Designing a minibinder against a putative sugar reductase

The starting design is a 67-residue minibinder for which the model finds no convincing position on its target, a putative sugar reductase from Enterobacteriaceae. Every structure and binding outcome here is computed, and none is measured.

Target sequence: MKKIPLGTTDITLSRMGLGTWAIGGGPAWNGDLDRQICIDTILEAHRCGINLIDTAPGYNFGNSEVIVGQALKKLPREQVVVETKCGIVWERKGSLFNKVGDRQLYKNLSPESIREEVEASLQRLGIDYIDIYMTHWQSVPPFFTPIAETVAVLNELKAEGKIRAIGAANVRC

Starting binder: MKYTVTSDDEDFDDLSDFFDLDDEEDRELLEALLKLLEHFPHIQAITLYLLDDDTATPVKQFTIKKE

Folding the sequences together gives this model.
Amino acid sequence: MKKIPLGTTDITLSRMGLGTWAIGGGPAWNGDLDRQICIDTILEAHRCGINLIDTAPGYNFGNSEVIVGQALKKLPREQVVVETKCGIVWERKGSLFNKVGDRQLYKNLSPESIREEVEASLQRLGIDYIDIYMTHWQSVPPFFTPIAETVAVLNELKAEGKIRAIGAANVRC
Amino acid sequence: MKYTVTSDDEDFDDLSDFFDLDDEEDRELLEALLKLLEHFPHIQAITLYLLDDDTATPVKQFTIKKE
């Protein structure tokens, strides 16, 4: 599959990326998915030339990242571009984002929350760095973080080698 | 097998917006994804992003679902 450069970075992407929201399962997908089948789907997409795997912590409270991480153990790390996101949390308060059953998701783009999120994502994925780290939407009241503070911590994470690129959260925004 | 393709683009009705069926790599990818949907009853859908050729930014998101 043809690879295309991501801006001025040294990251190249397949023209298609695999989204992992359905792989994470949960109420939106009528419950549990067979984990090995989800892993096999990721491995087959990679065999066909897809190098971009898009995930997020908000996809079933981290379960998508866990499954992606299990697939990553079977692939050369440098052949996969891992994209995940920050700003949607459940163990820290923020602006209410969504309710899923008895659980709540919050929007929190504060530097302290982002530093906790990146470590949790690295752990769930079982990797030492994320290739593309996205903010999802702008910060909103009542728990508001100025964008300059969010960008500053993301640049610190990049300088520390924990993320390679800061991505746009949504191209339509 | 029967499947549907859905996207956030109201005008989408055709796989040719996402796959070039004259391209062997696109046919192989589509066939592999449809086989995964067919042979694994717990996989209901596969979601893909189509990226812009020049900027590598997402142009469309689409989902292949079993009917």

1. What do L29E and L36K in the binder's helix do, together with P58W in a loop? None of the old residues has a defined partner. The variant is less likely to bind, by the model, and is dropped. It also lacks a reliable pose, so contacts cannot explain the result.

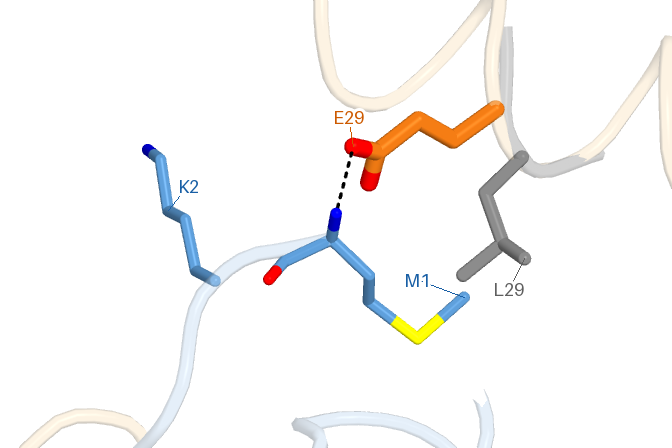
L29E near target M1 and K2, with the old binder overlaid on the new pose, the old side chain gray, the new one orange and target residues blue. Each close-up shows one of several predicted models, with close polar atoms joined by dashes; the text counts only contacts that most of the models share.

2. What about L36I with F40V, just past the helix, again with no known contacts to lose? Predicted binding tightens, and this becomes the current lead. I36 rests against target E44, A45 and C48, and V40 against target T41 and E44. These compact, branched side chains may fit the target's helix better, though their effects cannot be separated.

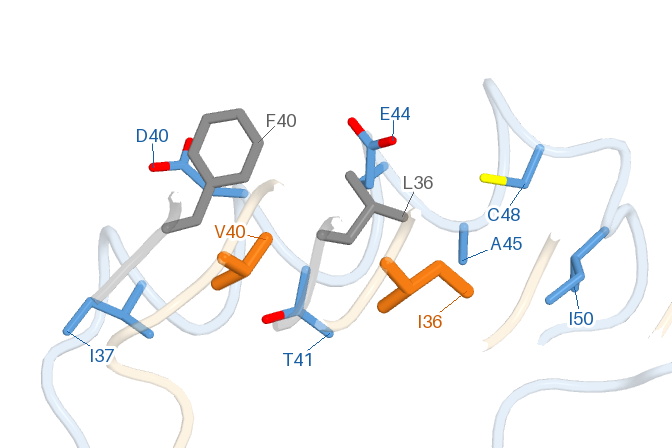
L36I and F40V beside target T41, E44, A45 and C48, with the old binder overlaid.

3. How does the binder take F19Y, E28L and A56M? F19 grazes target M16, E28 hydrogen-bonds to the backbone of target M1, and A56 lies against target L6. The variant is far less likely to bind, by the model, and is discarded. No dependable pose remains; the lost hydrogen bond or crowding at 56 could be responsible.

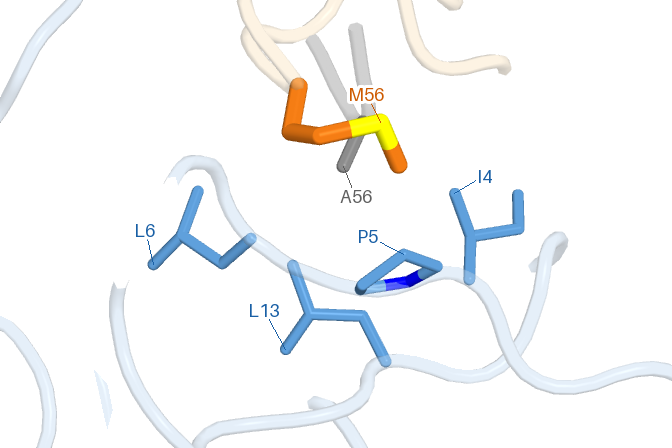
A56M overlaid on the earlier pose, near target I4, P5, L6 and L13.

4. Does T47M matter, in the binder's second strand? T47 touches target G19 and shares a backbone hydrogen bond with it. Predicted binding is essentially unchanged, and the current lead stays. M47 keeps those interactions and also reaches target W21, suggesting that the backbone does the main work here.

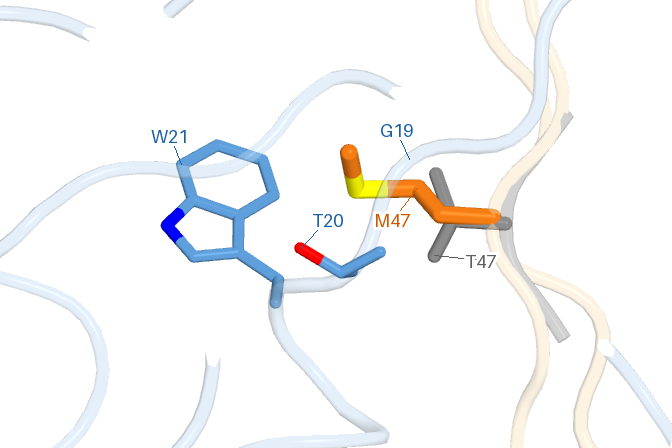
T47M beside target G19, T20 and W21.

5. What follows from E25Q and L50N? E25 touches target K2 and forms a salt bridge with target R15, which L50 also contacts. The model predicts much weaker binding, so neither edit stays. The binder loses its defined position, plausibly from giving up a negative charge, a hydrophobic side chain, or both.

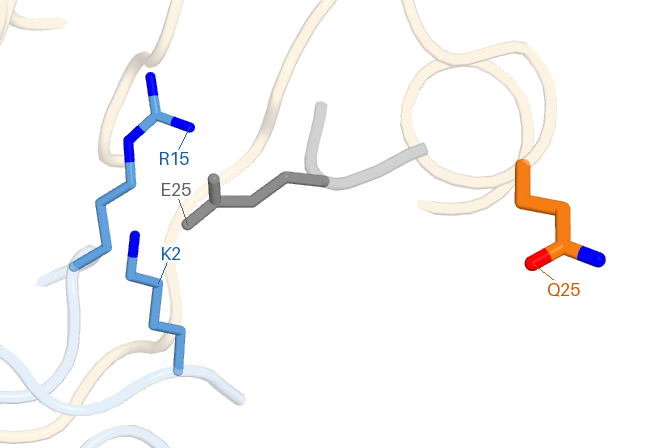
E25Q overlaid on the earlier pose, near target K2 and R15.

6. And V40N with I46L? V40 sits on target T41 and E44, and I46 on target L18. This variant is predicted to bind more weakly and is set aside. N40 moves to target I37, L46 only brushes L18, and the binder's helix loses contacts with target M1, R15 and C48. That loosening probably outweighs a new contact between binder F62 and target M16.

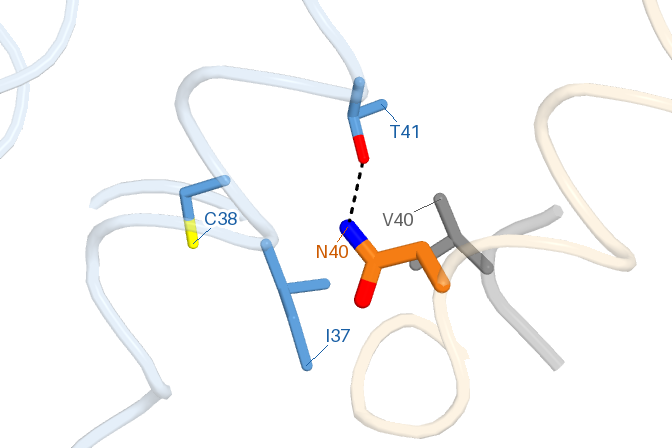
V40N near target I37, C38 and T41, with the old binder overlaid.

7. What happens with A32F, T47L and L48V? A32 skims target M1 and C48, T47 pairs with target G19, and L48 covers target M16 and L18. Binding becomes less likely, by the model, and the current lead stands. Without a trustworthy pose, excess bulk at 32 and shorter reach at 48 are only possible explanations.

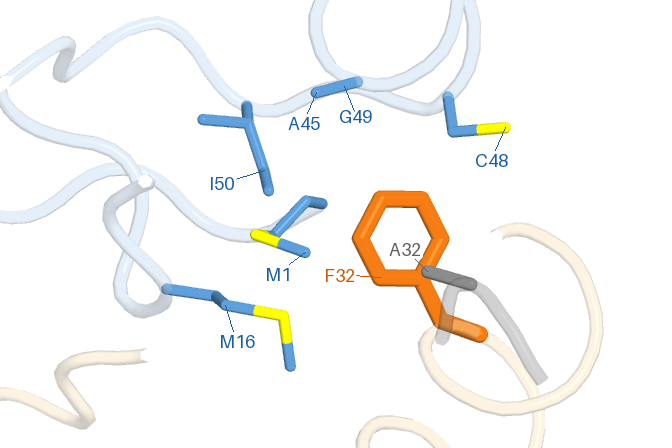
A32F among target M1, M16, A45, C48 and I50.

8. What does reversing a charge with K35E do, where the lysine leans on target C48? The variant is predicted to bind more tightly and takes over as the current lead. E35 keeps C48 and forms a salt bridge with target R47. That attraction apparently outweighs both the nearby negative charge of target E44 and lost contacts with target M1 and M16.

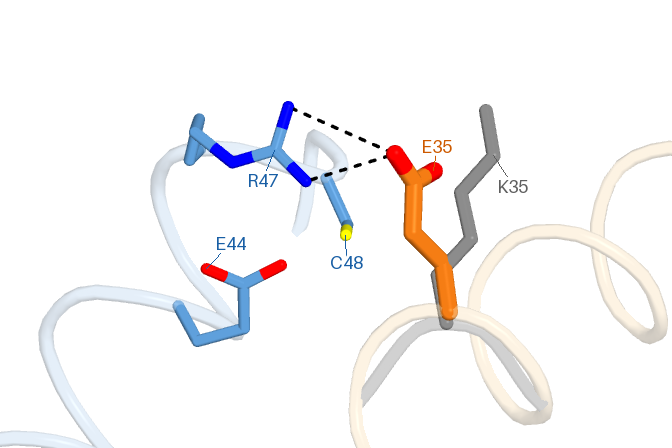
K35E beside target E44, R47 and C48.

9. How much does L50G change, removing a side chain that now rests on target M16? Predicted binding weakens sharply, and leucine stays. The model can no longer place the binder with confidence. Glycine offers no hydrophobic cover and may make the strand too flexible.

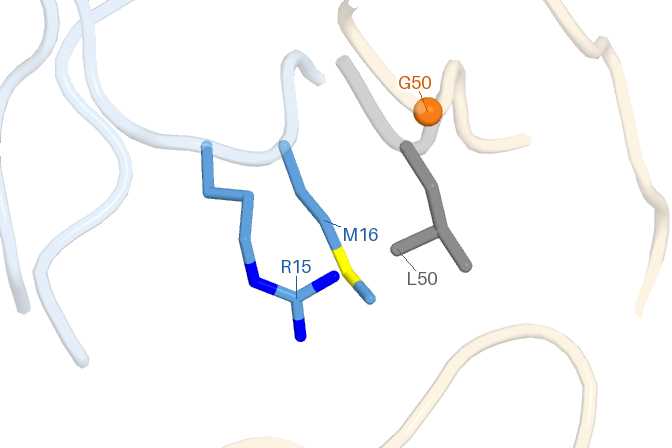
L50G near target R15 and M16.

10. What of E28K, at a glutamate that only grazes target M1? The variant is less likely to bind, by the model, and is not kept. K28 finds no lasting partner, and binder E25 loses its salt bridge to target R15, although binder L29 regains target M16. Positive charge probably sits poorly near the target's K2 and R15.

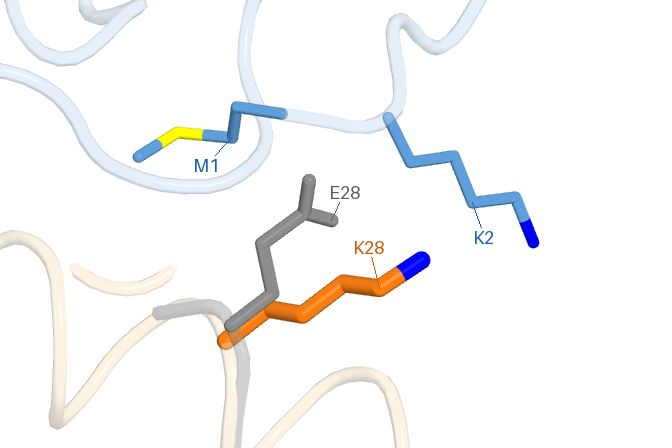
E28K near target M1 and K2.

11. Does one carbon matter in I36V, where isoleucine spans target E44, A45 and C48? Weaker binding is predicted, so isoleucine remains. V36 retains only C48, and binder V40 loses target D40 and E44. Valine seems too short to seat this end of the helix.

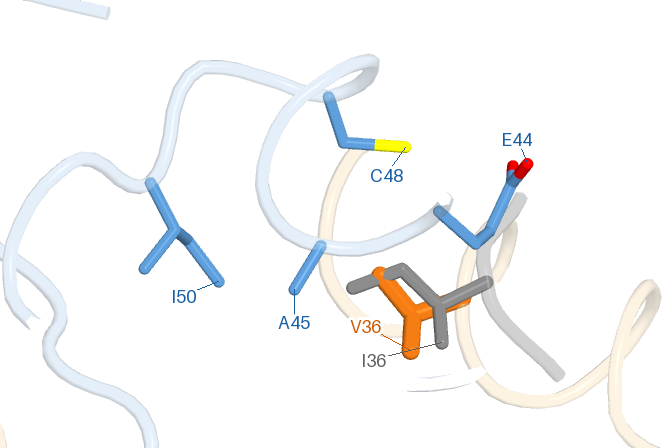
I36V beside target E44, A45, C48 and I50.

12. How do L48Y and L50Q fare? Both leucines contact target M16, and L48 also meets target L18. The pair is predicted to bind more weakly and is dropped. In a different pose, Y48 just brushes target R15 and Q50 has no stable partner. Polar groups may suit this hydrophobic patch poorly.

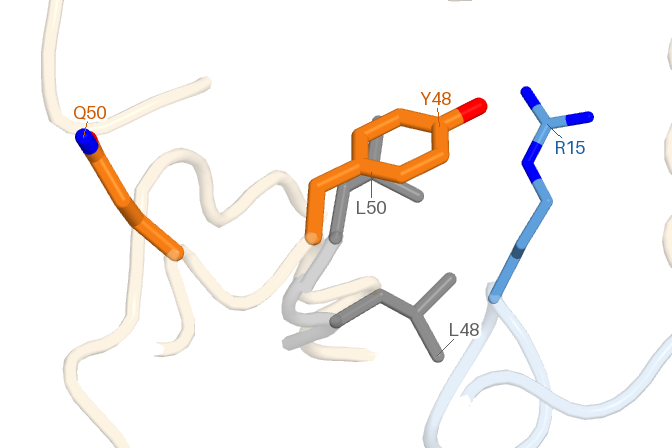
L48Y and L50Q near target R15, with the old binder overlaid.

13. What can P58R do, at a loop proline with no steady hold on the target? By the model, binding becomes far less likely, and the edit is discarded. No reliable pose survives. Lost contacts do not explain this, though a long, charged side chain may be hard to accommodate here.

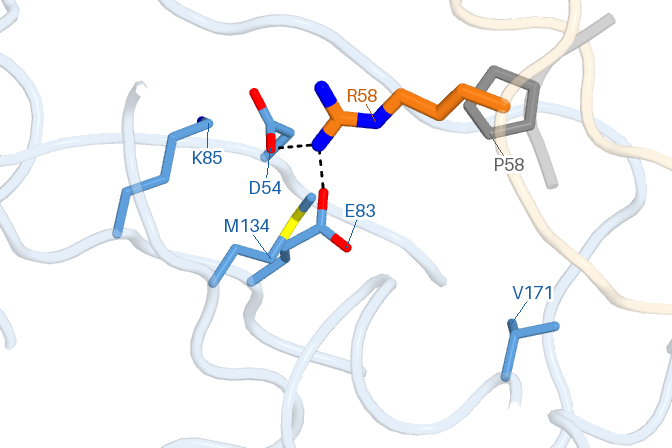
P58R near target D54, E83, K85, M134 and V171.

14. What about L50I, which reshapes the side chain lying on target M16? The prediction is tighter binding, making this the current lead. I50 only lightly touches target R15, so contacts do not account for the gain. Isoleucine stays hydrophobic and favors strand geometry, which may steady the binder.

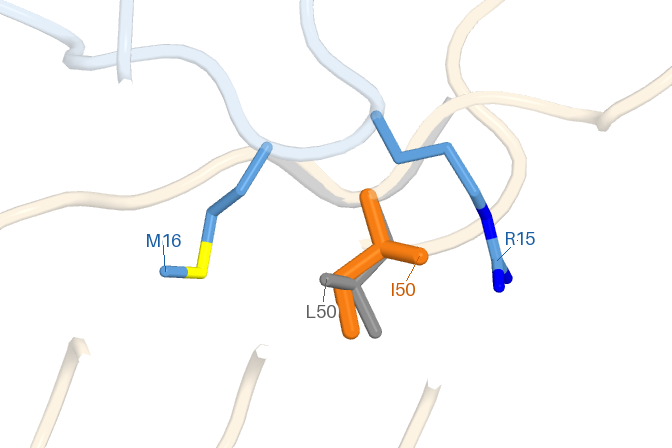
L50I near target R15 and M16.

15. Where do I46V and P58V take the design? I46 contacts target L18 and T41, and P58 now meets target V171. The variant is predicted to bind much more weakly, and the current lead holds. V46 barely reaches its partners, V58 has none, and binder Y49 loses target L18, although binder V40 gains T41. Thinner packing around L18 may be costly in this setting.

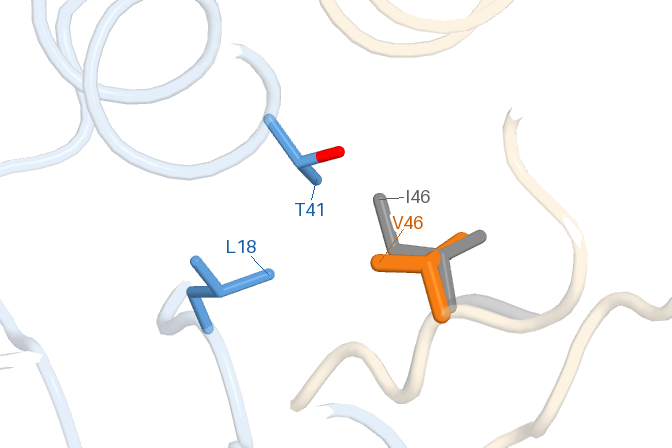
I46V beside target L18 and T41.

16. What results from D53P, at a loop aspartate salt-bridged to target R15? Binding is much less likely, by the model, so aspartate stays. The pose shifts, with P53 touching target I4 and making a backbone hydrogen bond with target G7. Binder E25 also loses its bridge to R15, and the new contacts apparently cannot replace this charge pairing.

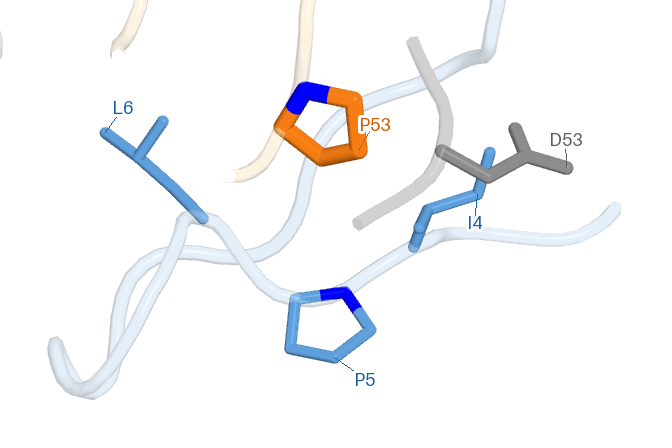
D53P near target I4, P5 and L6, with the old binder overlaid.

17. How do H39N, L48F and P58V work together? H39 hydrogen-bonds to target E44, L48 covers target M16 and L18, and P58 touches target V171. Predicted to bind more tightly, this variant becomes the current lead. N39 preserves the hydrogen bond, F48 extends the packing to target I50, and V58 skims target R172. Fuller hydrophobic cover from phenylalanine is a plausible reason, but no edit is tested alone.

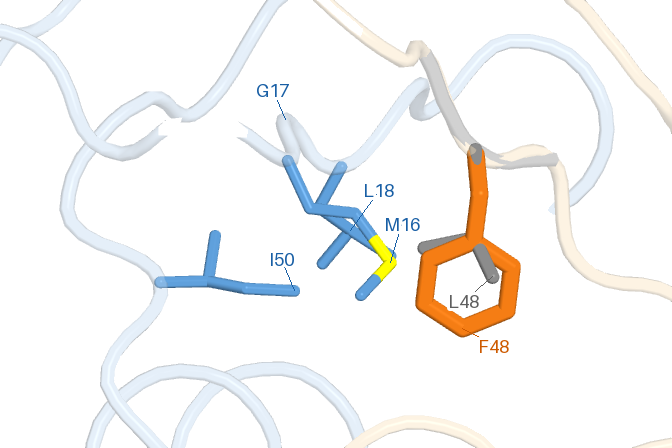
L48F among target M16, G17, L18 and I50.

18. What comes of E25D, H42G, I46V and K65R? E25 bridges to target K2 and R15, H42 touches target I37, I46 meets target L18 and T41, and K65 lies on target W29. The variant is more likely to bind, by the model, and all these edits are kept. D25, G42 and V46 only graze the old partners, R65 stays on W29, and binder Q44 gains a hydrogen bond to the backbone of target D34. Glycine may let the loop settle, but credit is uncertain. Valines at 46 and 58, unfavorable together in variant 15, are tolerated among these neighbors.

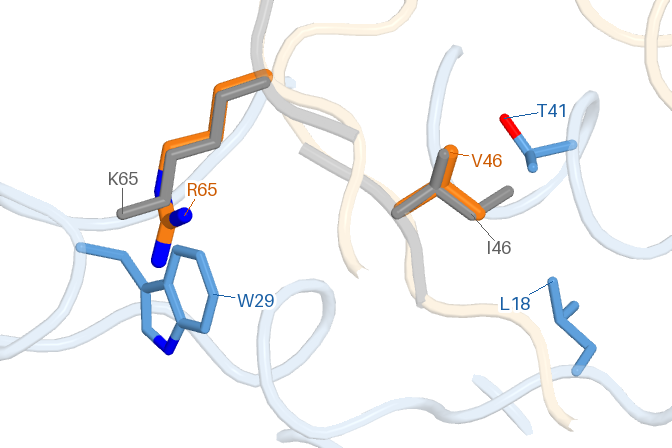
I46V and K65R near target L18, W29 and T41.

Variant 18 is the best design overall. It has a confidently modelled interface and is predicted to bind far more tightly than the start, carrying E25D, K35E, L36I, H39N, F40V, H42G, I46V, L48F, L50I, P58V and K65R.

Final binder: MKYTVTSDDEDFDDLSDFFDLDDEDDRELLEALLEILENVPGIQAVTFYILDDDTATVVKQFTIRKE

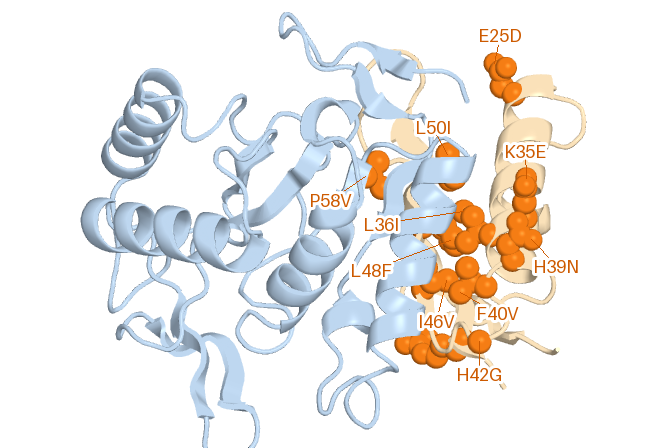
The final complex, with the target pale blue, the binder pale orange and side chains that differ from the start as orange spheres.

What does this target want? The predictions favor a binder strand paired along its own, with binder T47, Y49 and L51 making backbone hydrogen bonds to target G19, G17 and R15. That strand needs hydrophobic side chains, here F48 and I50, over the patch around target M16 and L18. Against the target's helix, the model favors isoleucine at binder position 36, valine at 40 and a hydrogen-bonding side chain at 39 for target E44. Binder A45, T63 and R65 cover target W29.

Acidic side chains are favored at the edges: binder E35 for target R47, D26 for target R15, and D53 for target K2 and R15. The predictions argue against glycine or polar residues at binder position 50, valine at 36, proline at 53, and positive charge at 28 or 58.